The target is a eukaryotic peptidylprolyl isomerase, possibly one domain of it: MVLEKKIQRAGDGRTYPQAGQTCVVHYIGTLTDGTEFDNSRKNIHTPFEFKLGNGEVIKGWDVGVAQMSVGERSTLTCSPDFGYGSFGYPGCIPPNATLMFDIELIAIREA
The starting binder is an antibody Fv, with prefixes H: and L: for its heavy and light chains and residues numbered sequentially along each chain: VH: QVQLVQSGAEVKKPGASVKLSCKASGYTPTVRLANWVRQAPGQGLEWIGRIVPASGSTSYAQKFQGRATLTADESTSTAYMELSSLRSEDTAVYFCARAGNILRLERKEYWGQGTLVTVSS VL: DIQMTQSPSSLSASVGDRVTITCRASQSIGSYLNWYQQKPGKAPKLLIYAASNLQSGVPSRFSGSGSGTDFTLTISSLQPEDFATYYCQQVYSDLFTFGQGTKVEIK

Co-folded model of the target and the binder:
């Protein structure tokens, strides 16, 4: 079980999201072979928003985004247990897939 | 709420092509994977194919390989299905179905209202 | 292609009855099976994904079970709004297939 974060561009190093706050992000999701399955920047008018630590999103994001400061752009590598597990998402994510996310934390909003 | 609005009914002659559209609209239209399914009158559901718009990756049922073409335009949140060399047995209601953002644990699946395509001489 | 065979093709039952519909795959598909409900003139509605996971908003009287080749959809107490045709769909291969459907009629 592996969740790894590698900073590509540092954030402010001070403003971290708390459980219950809303994270505003852009992301690119790829499989380990480079196949892109999602890209929030292709819809530039609707950044993705989710409530942190609430089980709204895959586990890798609840754990990984919690460790990002505002302005940070990082690669999250999610083993299947932090992603879609043995079932995947048919038609999109294969079984037992390791996922790579290029995530930028744009803002944190109070809920 | 996301809604899928499909293009209007079509009447075609044998040998023609048809291109159907399926547009996602609503306040936050974050839809991904698109599946196309048809249903001939009085018959069951038949899967045609699917597209992952981000990569353009497609898969087609064997029966439709070479006749069906799926495309997507992410900027307008619209999926398209083109079916060529139409025959009378292609007369059916054509549905699009789209997954919401798959990062969310609560799975969402949206269906369009269906588009009737009638193929007759 | 993976063939999906539903049984029965149709059934009649009374409100309150327990209804069981089966689906058999021509090869093992693990738990890669969806169940759909379709009412006349409407688009299909996803009920169950991954063989046993209830879709959000679906009443708890619906349940799914099975793995491998044999799958079951159960309605524990049939309601008037459950009059519909039910389809299984395998999503194991990259070439999805539906069963032929089971029409449920209320006496």
């Amino acid at each position: 079980m592996v969740l790894e974060k590698k900073i590509q561009r540092a954030g402010d190093g001070r403003t971290y999201p708390q459980a219950g706050q809303t994270c505003v992000v852009h992301y690119i999701g790829t499989l380990t072979d480079g196949t892109e399955f999602d890209n929030s920047r292709k819809n530039i008018h609707t950044p993705f928003e989710f409530k942190l630590g609430n089980g709204e999103v895959i586990k890798g994001w609840d754990v990984g985004v919690a460790q990002m400061s505002v302005g940070e752009r990082s690669t999250l590598t999610c083993s299947p247990d932090f992603g879609y597990g043995s079932f995947g998402y048919p038609g999109c994510i294969p079984p037992n897939a390791t996922l790579m996310f290029d995530i930028e934390l744009i803002a944190i909003r109070e809920a | 709420q996301v809604q899928l609005v499909q293009s209007g009914a079509e009447v075609k002659k044998p040998g023609a092509s048809v291109k159907l559209s399926c547009k996602a609209s609503g306040y936050t239209p974050t839809v991904r994977l698109a599946n196309w399914v048809r249903q001939a009158p009085g018959q069951g559901l038949e899967w045609i194919g699917r597209i992952v718009p981000a990569s353009g990756s497609t898969s087609y049922a064997q029966k439709f390989q070479g006749r069906a073409t799926l495309t997507a335009d992410e900027s307008t949140s619209t999926a398209y299905m083109e079916l060529s060399s139409l025959r009378s047995e292609d007369t059916a209601v054509y549905f699009c179905a789209r997954a919401g953002n798959i990062l969310r644990l609560e799975r969402k699946e949206y269906w369009g209202q269906g588009t009737l395509v009638t193929v007759s001489s | 292609d993976i063939q999906m065979t539903q049984s029965p093709s149709s059934l009649s039952a009374s409100v309150g009855d327990r209804v069981t519909i089966t689906c058999r795959a021509s090869q093992s598909i693990g738990s890669y099976l969806n169940w759909y409900q379709q009412k006349p003139g409407k688009a299909p509605k996803l009920l169950i994904y991954a063989a046993s996971n209830l879709q959000s908003g679906v009443p708890s009287r619906f349940s799914g079970s099975g793995s491998g080749t044999d799958f079951t959809l159960t309605i524990s107490s049939l309601q008037p709004e459950d009059f519909a045709t039910y389809y299984c769909q395998q999503v194991y291969s990259d070439l999805f297939t539906f069963g032929q459907g089971t029409k449920v009629e209320i006496k």
Every structure and every binding effect described here is computed, not observed in an experiment.

The first design makes two swaps, H:A54V in the second heavy-chain CDR and H:I102P in the third. It ranks far lower than the parent sequence, so neither swap is kept. H:Ile102 packs on the target's Tyr84, Tyr89, Cys92 and Ile93; proline keeps the two tyrosines and the backbone hydrogen bond to Tyr84 but loses Cys92 and Ile93. H:Val54 still packs on Glu36 and Phe37. The lost greasy contact at 102 may explain the drop, though the two swaps are not separated here.

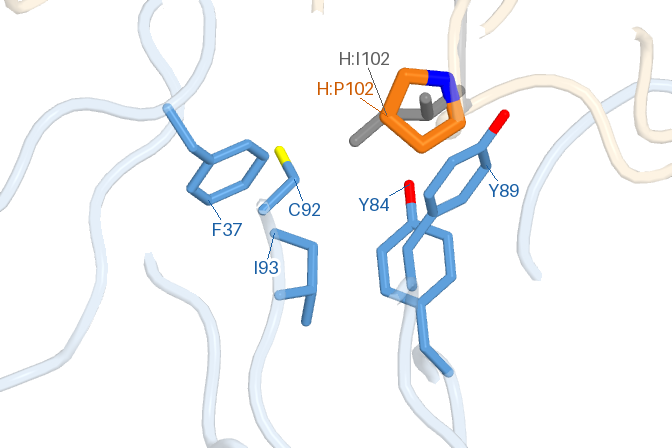
Close-up of H:I102P, with the old side chain in gray, the new one in orange and target residues including Tyr84, Tyr89, Cys92 and Ile93 in blue. Dashes in these pictures mark polar contacts in a single prediction; only those that persist from model to model count as bonds in the text.

Next come H:N101A and H:L105P in the third heavy-chain CDR, with L:S31T in the first light-chain CDR. Together they are computed to be strongly unfavorable, and the parent sequence stands. H:Asn101 hydrogen-bonds to the target's Tyr27 and packs on Phe48; alanine does neither. H:Leu105 pairs backbone to backbone with Glu56 and packs from Gly55 to Ile58; proline loses all of it. Proline has no backbone N–H to offer, a plausible part of the damage. L:31 sits at the edge near Phe87 before and after.

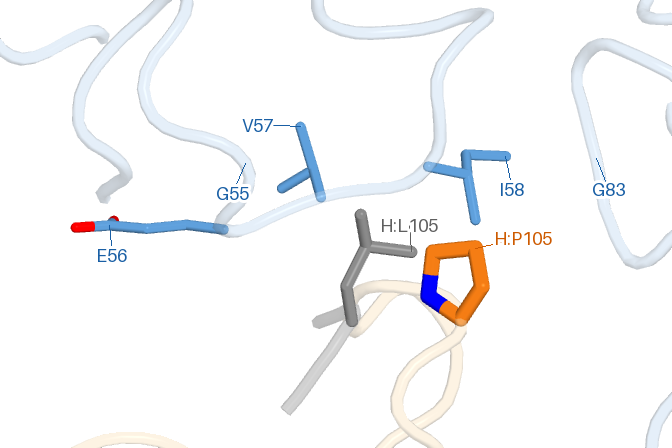
Close-up of H:L105P beside target residues Gly55, Glu56, Val57 and Ile58.

The following design pairs H:I102F with H:R104D, both in the third heavy-chain CDR. It underperforms badly in silico and is set aside. In the parent sequence, H:Ile102 fills a greasy patch around the target's Tyr84 and Ile93, while H:Arg104 packs on Phe48, hydrogen-bonds to the backbone of Glu49 and forms a salt bridge with Glu56. After the swaps, the model cannot place either new side chain reliably. An aspartate facing Glu56 would put like charges together, which probably hurts, but the phenylalanine may share the blame.

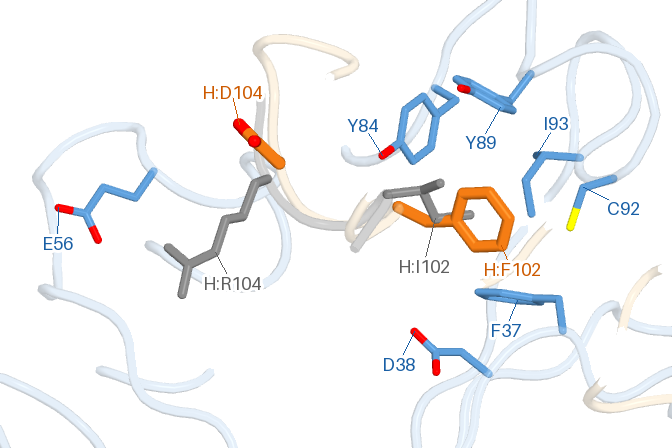
Close-up of H:I102F and H:R104D, with target residues including Glu56, Tyr84, Tyr89 and Ile93.

Three swaps arrive together in the next design: H:N101L, H:R104Y and, in the third light-chain CDR, L:V91N. The combination is a much poorer predicted binder, and nothing carries forward. H:Leu101 still packs on the target's Phe48 but gives up the hydrogen bond to Tyr27, which a hydrocarbon side chain cannot make. H:Tyr104 loses the salt bridge yet keeps the Glu49 backbone hydrogen bond and packs on Phe48, Glu56 and Val57. L:Asn91 still touches Pro90. The missing Tyr27 bond is a reasonable suspect, not a proven one.

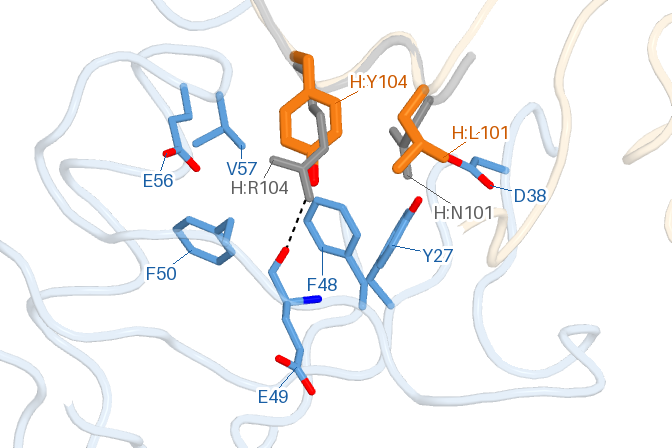
Close-up of H:R104Y and H:N101L, with target residues including Tyr27, Phe48, Glu49 and Val57.

H:A54V now appears alone. It ranks level with the parent sequence, so it is predicted to be tolerated but is not adopted. Alanine packs on the target's Glu36, Phe37 and Asp38, with a backbone hydrogen bond to Lys42. Valine keeps the three packing contacts and adds packing on Lys42, while the hydrogen bond disappears. Small gains and losses may simply cancel. The result also sheds light on the first design: with H:A54V nearly neutral in the same parent sequence, suspicion there shifts toward H:I102P.

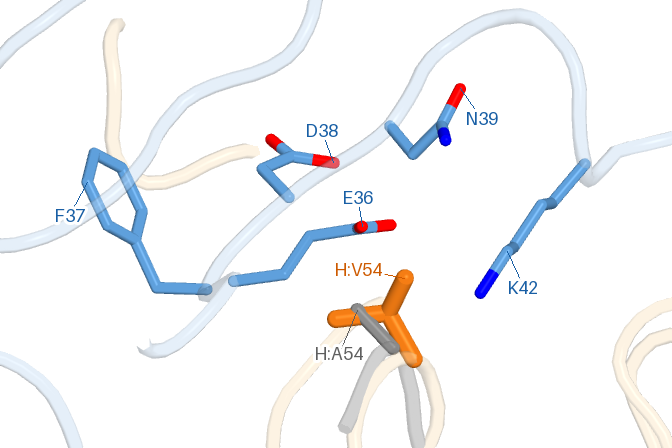
Close-up of H:A54V, with target residues including Glu36, Phe37, Asp38 and Lys42.

The next design combines H:R107Q, near the end of the third heavy-chain CDR, with L:F96L in the third light-chain CDR. It ranks far below the parent sequence, which remains in place. H:Arg107 lies against the target's Tyr89, and L:Phe96 lies against Pro90. Neither replacement settles into a dependable modelled position. Both new side chains are smaller and may cover less of this surface, but the design cannot say which loss matters more.

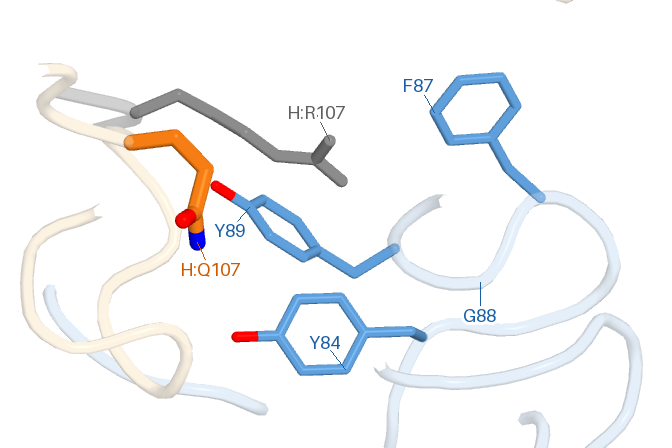
Close-up of H:R107Q, with target residues Tyr84, Phe87, Gly88 and Tyr89.

Two light-chain swaps follow, L:Y32W in the first CDR and L:F96N in the third. The pair is predicted to be severely damaging, and the parent sequence is unchanged. L:Tyr32 hydrogen-bonds to the backbone of the target's Ser86 and packs on Phe87; tryptophan loses that bond but reaches Gly88 and Pro90 as well as Phe87. L:Asn96, in contrast, has no lasting contact where phenylalanine packed on Pro90. A small polar side chain is a poor substitute for an aromatic ring against proline, so position 96 may carry much of the cost.

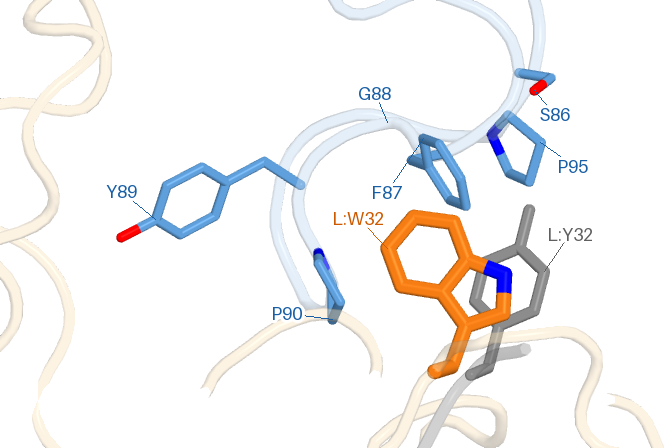
Close-up of L:Y32W, with target residues including Ser86, Phe87, Gly88 and Pro90.

H:R104G, L:Y32S and L:V91L come next as one design. In silico it underperforms by a wide margin, and none of the three is retained. H:Gly104 only grazes the target's Glu56 and Val57, losing arginine's packing on Phe48, its Glu49 bond and its Glu56 salt bridge. L:Ser32 has no stable contact in place of tyrosine's hold on Ser86 and Phe87. L:Leu91 still packs on Pro90. Two large side chains have been cut down at once, which likely leaves surface uncovered, though their shares cannot be divided.

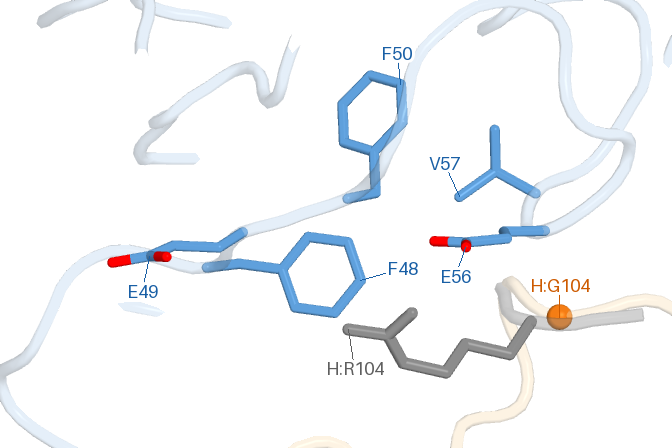
Close-up of H:R104G, with target residues Phe48, Glu49, Phe50, Glu56 and Val57.

The next design swaps H:R32P in the first heavy-chain CDR and H:V52L in the second. It outperforms the parent sequence in silico, and both swaps are carried forward. H:Arg32 had a hydrogen bond to the target's Tyr27 and a salt bridge with Asp38; proline keeps only packing on Asp38 and adds Cys92. H:Leu52 holds Cys92 but loses Phe37. On paper, more contacts vanish than appear, so the contacts do not explain the gain, nor do they show which swap supplies it.

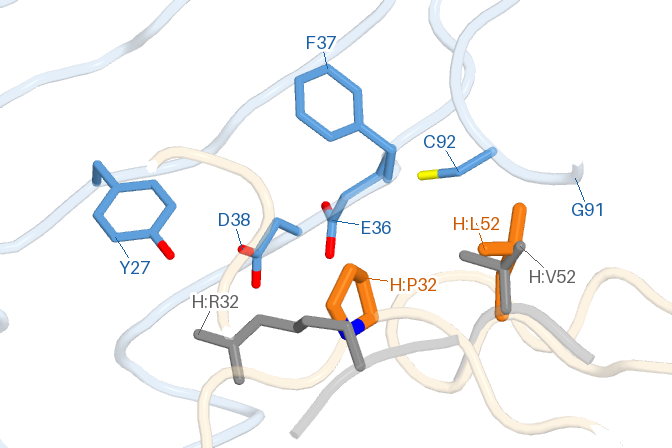
Close-up of H:R32P and H:V52L, with target residues including Tyr27, Phe37, Asp38 and Cys92.

On this new parent sequence, the swaps are H:I102V and H:K108V, both in the third heavy-chain CDR. The design ranks far lower and is dropped. H:Ile102 now packs on the target's Phe37, Tyr84, Tyr89 and Ile93, with its backbone bonded to Tyr84; H:Lys108 merely brushes Tyr89. The model offers no trustworthy placement for either valine. Valine is slightly shorter than isoleucine and may fill the patch less well, but losing the lysine's charge could also contribute.

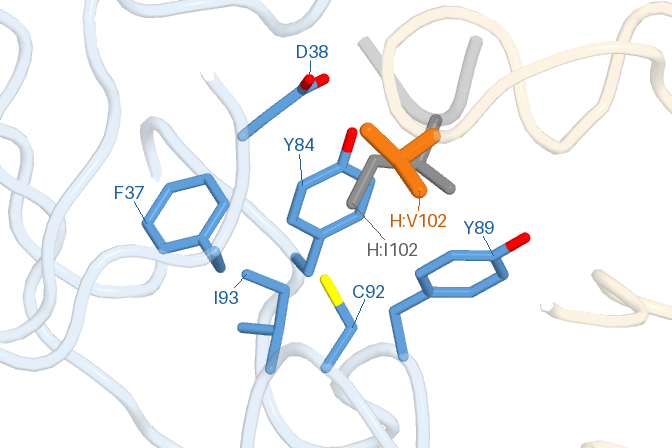
Close-up of H:I102V, with target residues including Phe37, Tyr84, Tyr89 and Ile93.

H:T30L and H:P32M change the first heavy-chain CDR together. This design is a poorer predicted binder, and H:Pro32 stays. H:Thr30 lies at the margin, near the target's Tyr27, Asp38 and Asn43; leucine shifts to packing on Ile44. H:Met32 keeps Asp38 but loses the Cys92 contact that proline had. Methionine is also more flexible, so holding it in place may cost more, although either swap could be responsible.

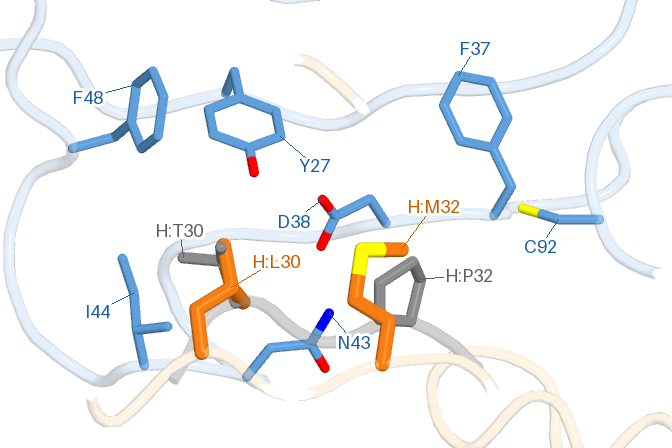
Close-up of H:T30L and H:P32M, with target residues including Asp38, Asn43, Ile44 and Cys92.

Position 54 returns with a single, larger swap, H:A54L. It is computed to be unfavorable, and alanine remains. Leucine packs on the target's Glu36, Asp38 and Lys42, whereas alanine packs on Glu36, Phe37 and Asp38. Elsewhere, the backbone bond from H:Leu103 to Tyr84 and the L:Tyr32 bond to the backbone of Phe87 both disappear. The added bulk may crowd the spot and disturb its neighbors.

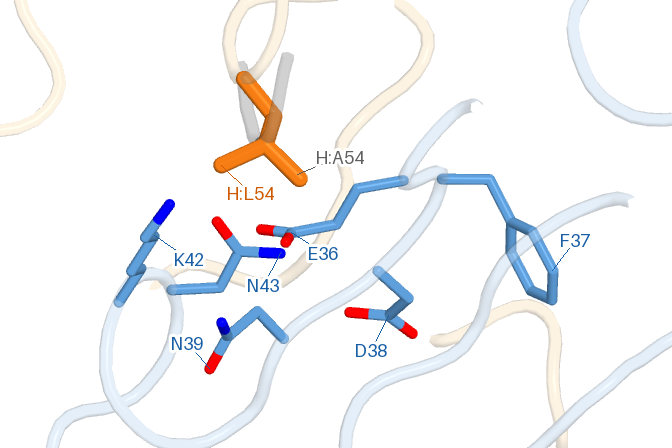
Close-up of H:A54L, with target residues including Glu36, Phe37, Asp38 and Lys42.

The light chain takes two swaps next, L:Y32F and L:F96M. The design comes out even with the parent sequence: predicted to be tolerated, but not carried forward. L:Phe32 differs from tyrosine only by the missing hydroxyl, so it loses the hydrogen bonds to the backbone of the target's Ser86 and Phe87, yet it still packs on Phe87 and picks up Pro95. L:Met96 keeps the contact with Pro90. Preserved greasy packing may be what makes this pair acceptable.

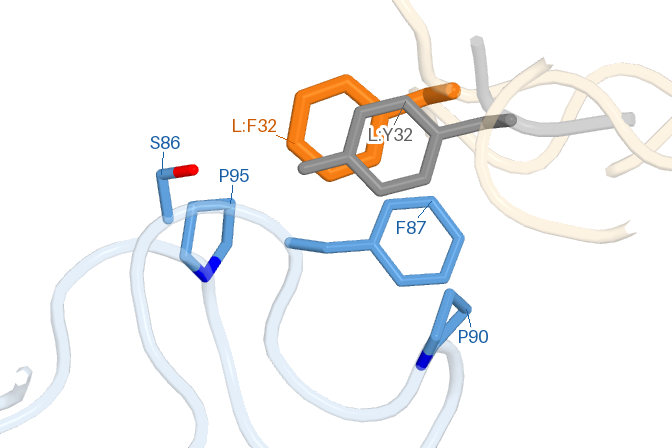
Close-up of L:Y32F, with target residues Ser86, Phe87, Pro90 and Pro95.

H:R104F is tested alone in the third heavy-chain CDR. It is predicted to be advantageous and joins the parent sequence. Arginine's hydrogen bond to the Glu49 backbone and its salt bridge with the target's Glu56 are both gone. In exchange, phenylalanine packs on Phe48, Glu56 and Val57, and neighboring H:Leu103 gains Phe48. An uncharged aromatic ring probably suits this partly greasy surface better than a charge does. Because nothing else changes, the gain belongs to this swap.

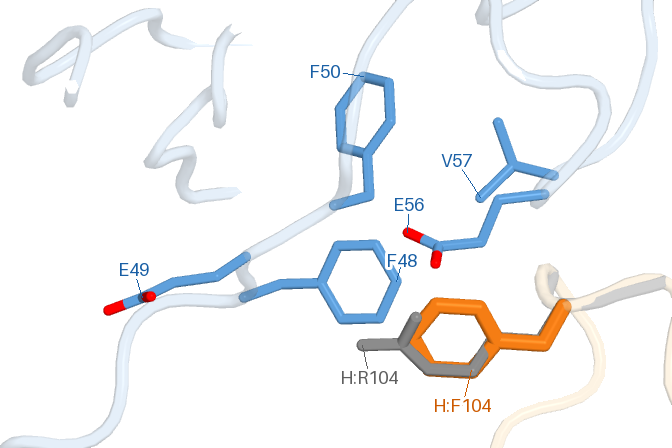
Close-up of H:R104F, with target residues Phe48, Glu49, Phe50, Glu56 and Val57.

H:A54V is tried again, alone, now beside H:Phe104. This time it ranks lower than the parent sequence, and alanine is kept. Valine packs on the target's Glu36 and Asp38 but loses Phe37 and the backbone bond to Lys42; L:Tyr32 also drops its bond to the Phe87 backbone. Earlier, the same swap kept Phe37 and was neutral. The lost contacts may account for the difference, and the lesson is that a swap's value depends on its surroundings.

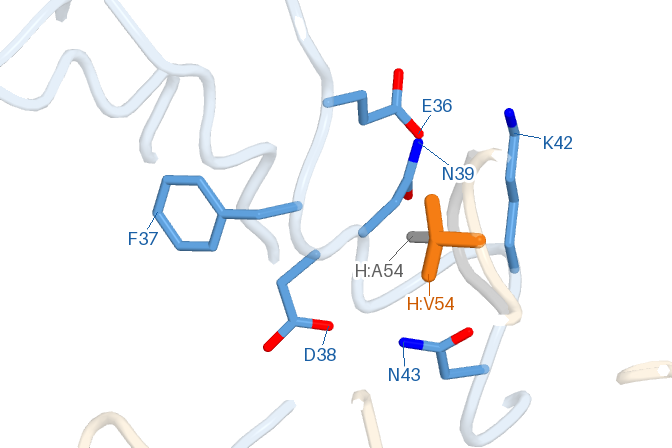
Close-up of H:A54V, with target residues including Glu36, Phe37, Asp38 and Lys42.

The next design joins H:T28D and H:L33S in the first heavy-chain CDR. It is a poorer predicted binder, and both original residues stay. H:Thr28 only skims the target's Asn43, and aspartate holds nothing steadily. H:Leu33 packs on Gly91, a contact serine fails to keep. Replacing a greasy side chain with a small polar one probably weakens the packing here, but the new negative charge at 28 may matter too.

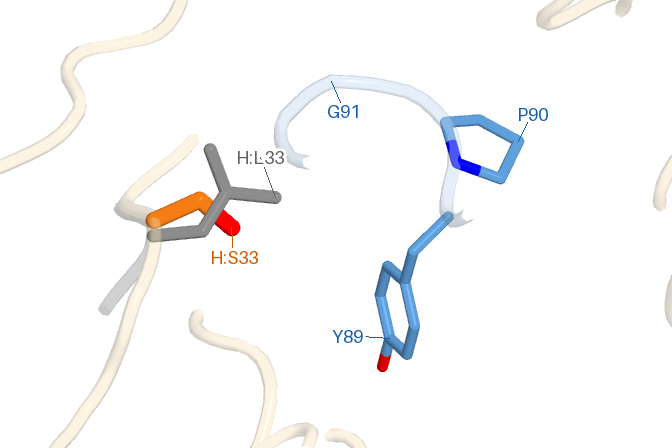
Close-up of H:L33S, with target residues Tyr89, Pro90 and Gly91.

Three swaps come as a set: H:A54V and H:S57K in the second heavy-chain CDR, and H:E106K in the third. The set ranks higher than the parent sequence, and all three are carried forward. H:Val54 again packs on the target's Glu36 and Asp38. H:Lys57 hydrogen-bonds to and packs on Thr35, where serine made no steady contact; H:Lys106, like the glutamate before it, makes none. Since H:A54V alone ranked lower on this same parent sequence, the two lysines together more than offset it. The new Thr35 contact may help, but their individual shares remain unknown.

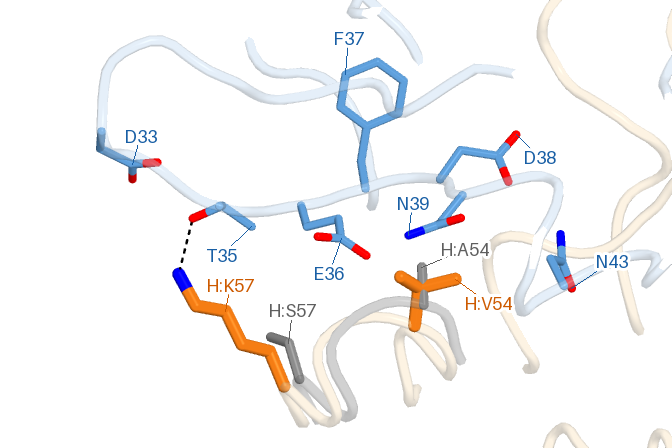
Close-up of H:A54V and H:S57K, with target residues including Thr35, Glu36, Phe37 and Asp38.

H:T30V changes one residue at the rim of the first heavy-chain CDR. It neither gains nor loses rank against the parent sequence, so threonine stays. Both side chains only skim the target's Asn43. The two are similar in size, and with so little contact at stake, the swap probably has little to act on.

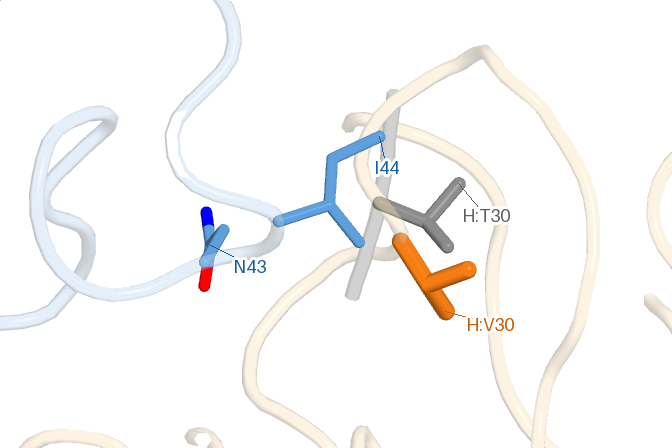
Close-up of H:T30V, with target residues Asn43 and Ile44.

The best design overall is therefore the one carrying H:R32P, H:V52L, H:A54V, H:S57K, H:R104F and H:E106K. It ranks far higher than the starting binder, and its modelled interface is confident: VH: QVQLVQSGAEVKKPGASVKLSCKASGYTPTVPLANWVRQAPGQGLEWIGRILPVSGKTSYAQKFQGRATLTADESTSTAYMELSSLRSEDTAVYFCARAGNILFLKRKEYWGQGTLVTVSS VL: DIQMTQSPSSLSASVGDRVTITCRASQSIGSYLNWYQQKPGKAPKLLIYAASNLQSGVPSRFSGSGSGTDFTLTISSLQPEDFATYYCQQVYSDLFTFGQGTKVEIK

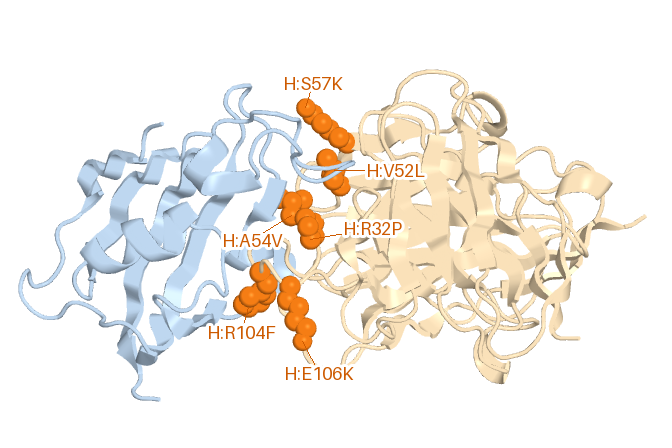
The whole final complex, with the target in pale blue, the binder in pale orange and the side chains that differ from the start as orange spheres.

What does this target want from a binder? The predictions favor a third heavy-chain CDR that lies along the target and presents mostly greasy side chains. At H:102, keep isoleucine, which reaches Phe37, Tyr84, Tyr89 and Ile93; proline, phenylalanine and valine all appeared in designs that fell far, though always with a partner swap. At H:104, favor phenylalanine against Phe48 and Val57, the one swap there tested alone. Aspartate and glycine came in poor combinations, as did tyrosine, whose own contacts looked sound. Keep H:Asn101 for its bond to Tyr27, and H:Leu105 for its backbone pairing with Glu56; avoid proline at the latter. The evidence for both comes from combined swaps.

Around this core, H:54 calls for a small side chain: leucine ranked lower, and valine's value changed with its surroundings. Proline at H:32 with leucine at H:52 is favored as a pair, for reasons the contacts leave open. A greasy residue at H:33 and lysines at H:57 and H:106 also look worthwhile, with the same caution about shared credit.

On the light chain, the predictions favor an aromatic ring at L:32 over Phe87, where phenylalanine did as well as tyrosine when paired with L:F96M. At L:96, a sizeable greasy side chain suits Pro90; avoid asparagine, and treat leucine as doubtful. The broader lesson is that lost hydrogen bonds and salt bridges did not always cost rank, while designs that disturbed the greasy core usually fell. Test swaps singly where possible, and test them again when the parent sequence changes.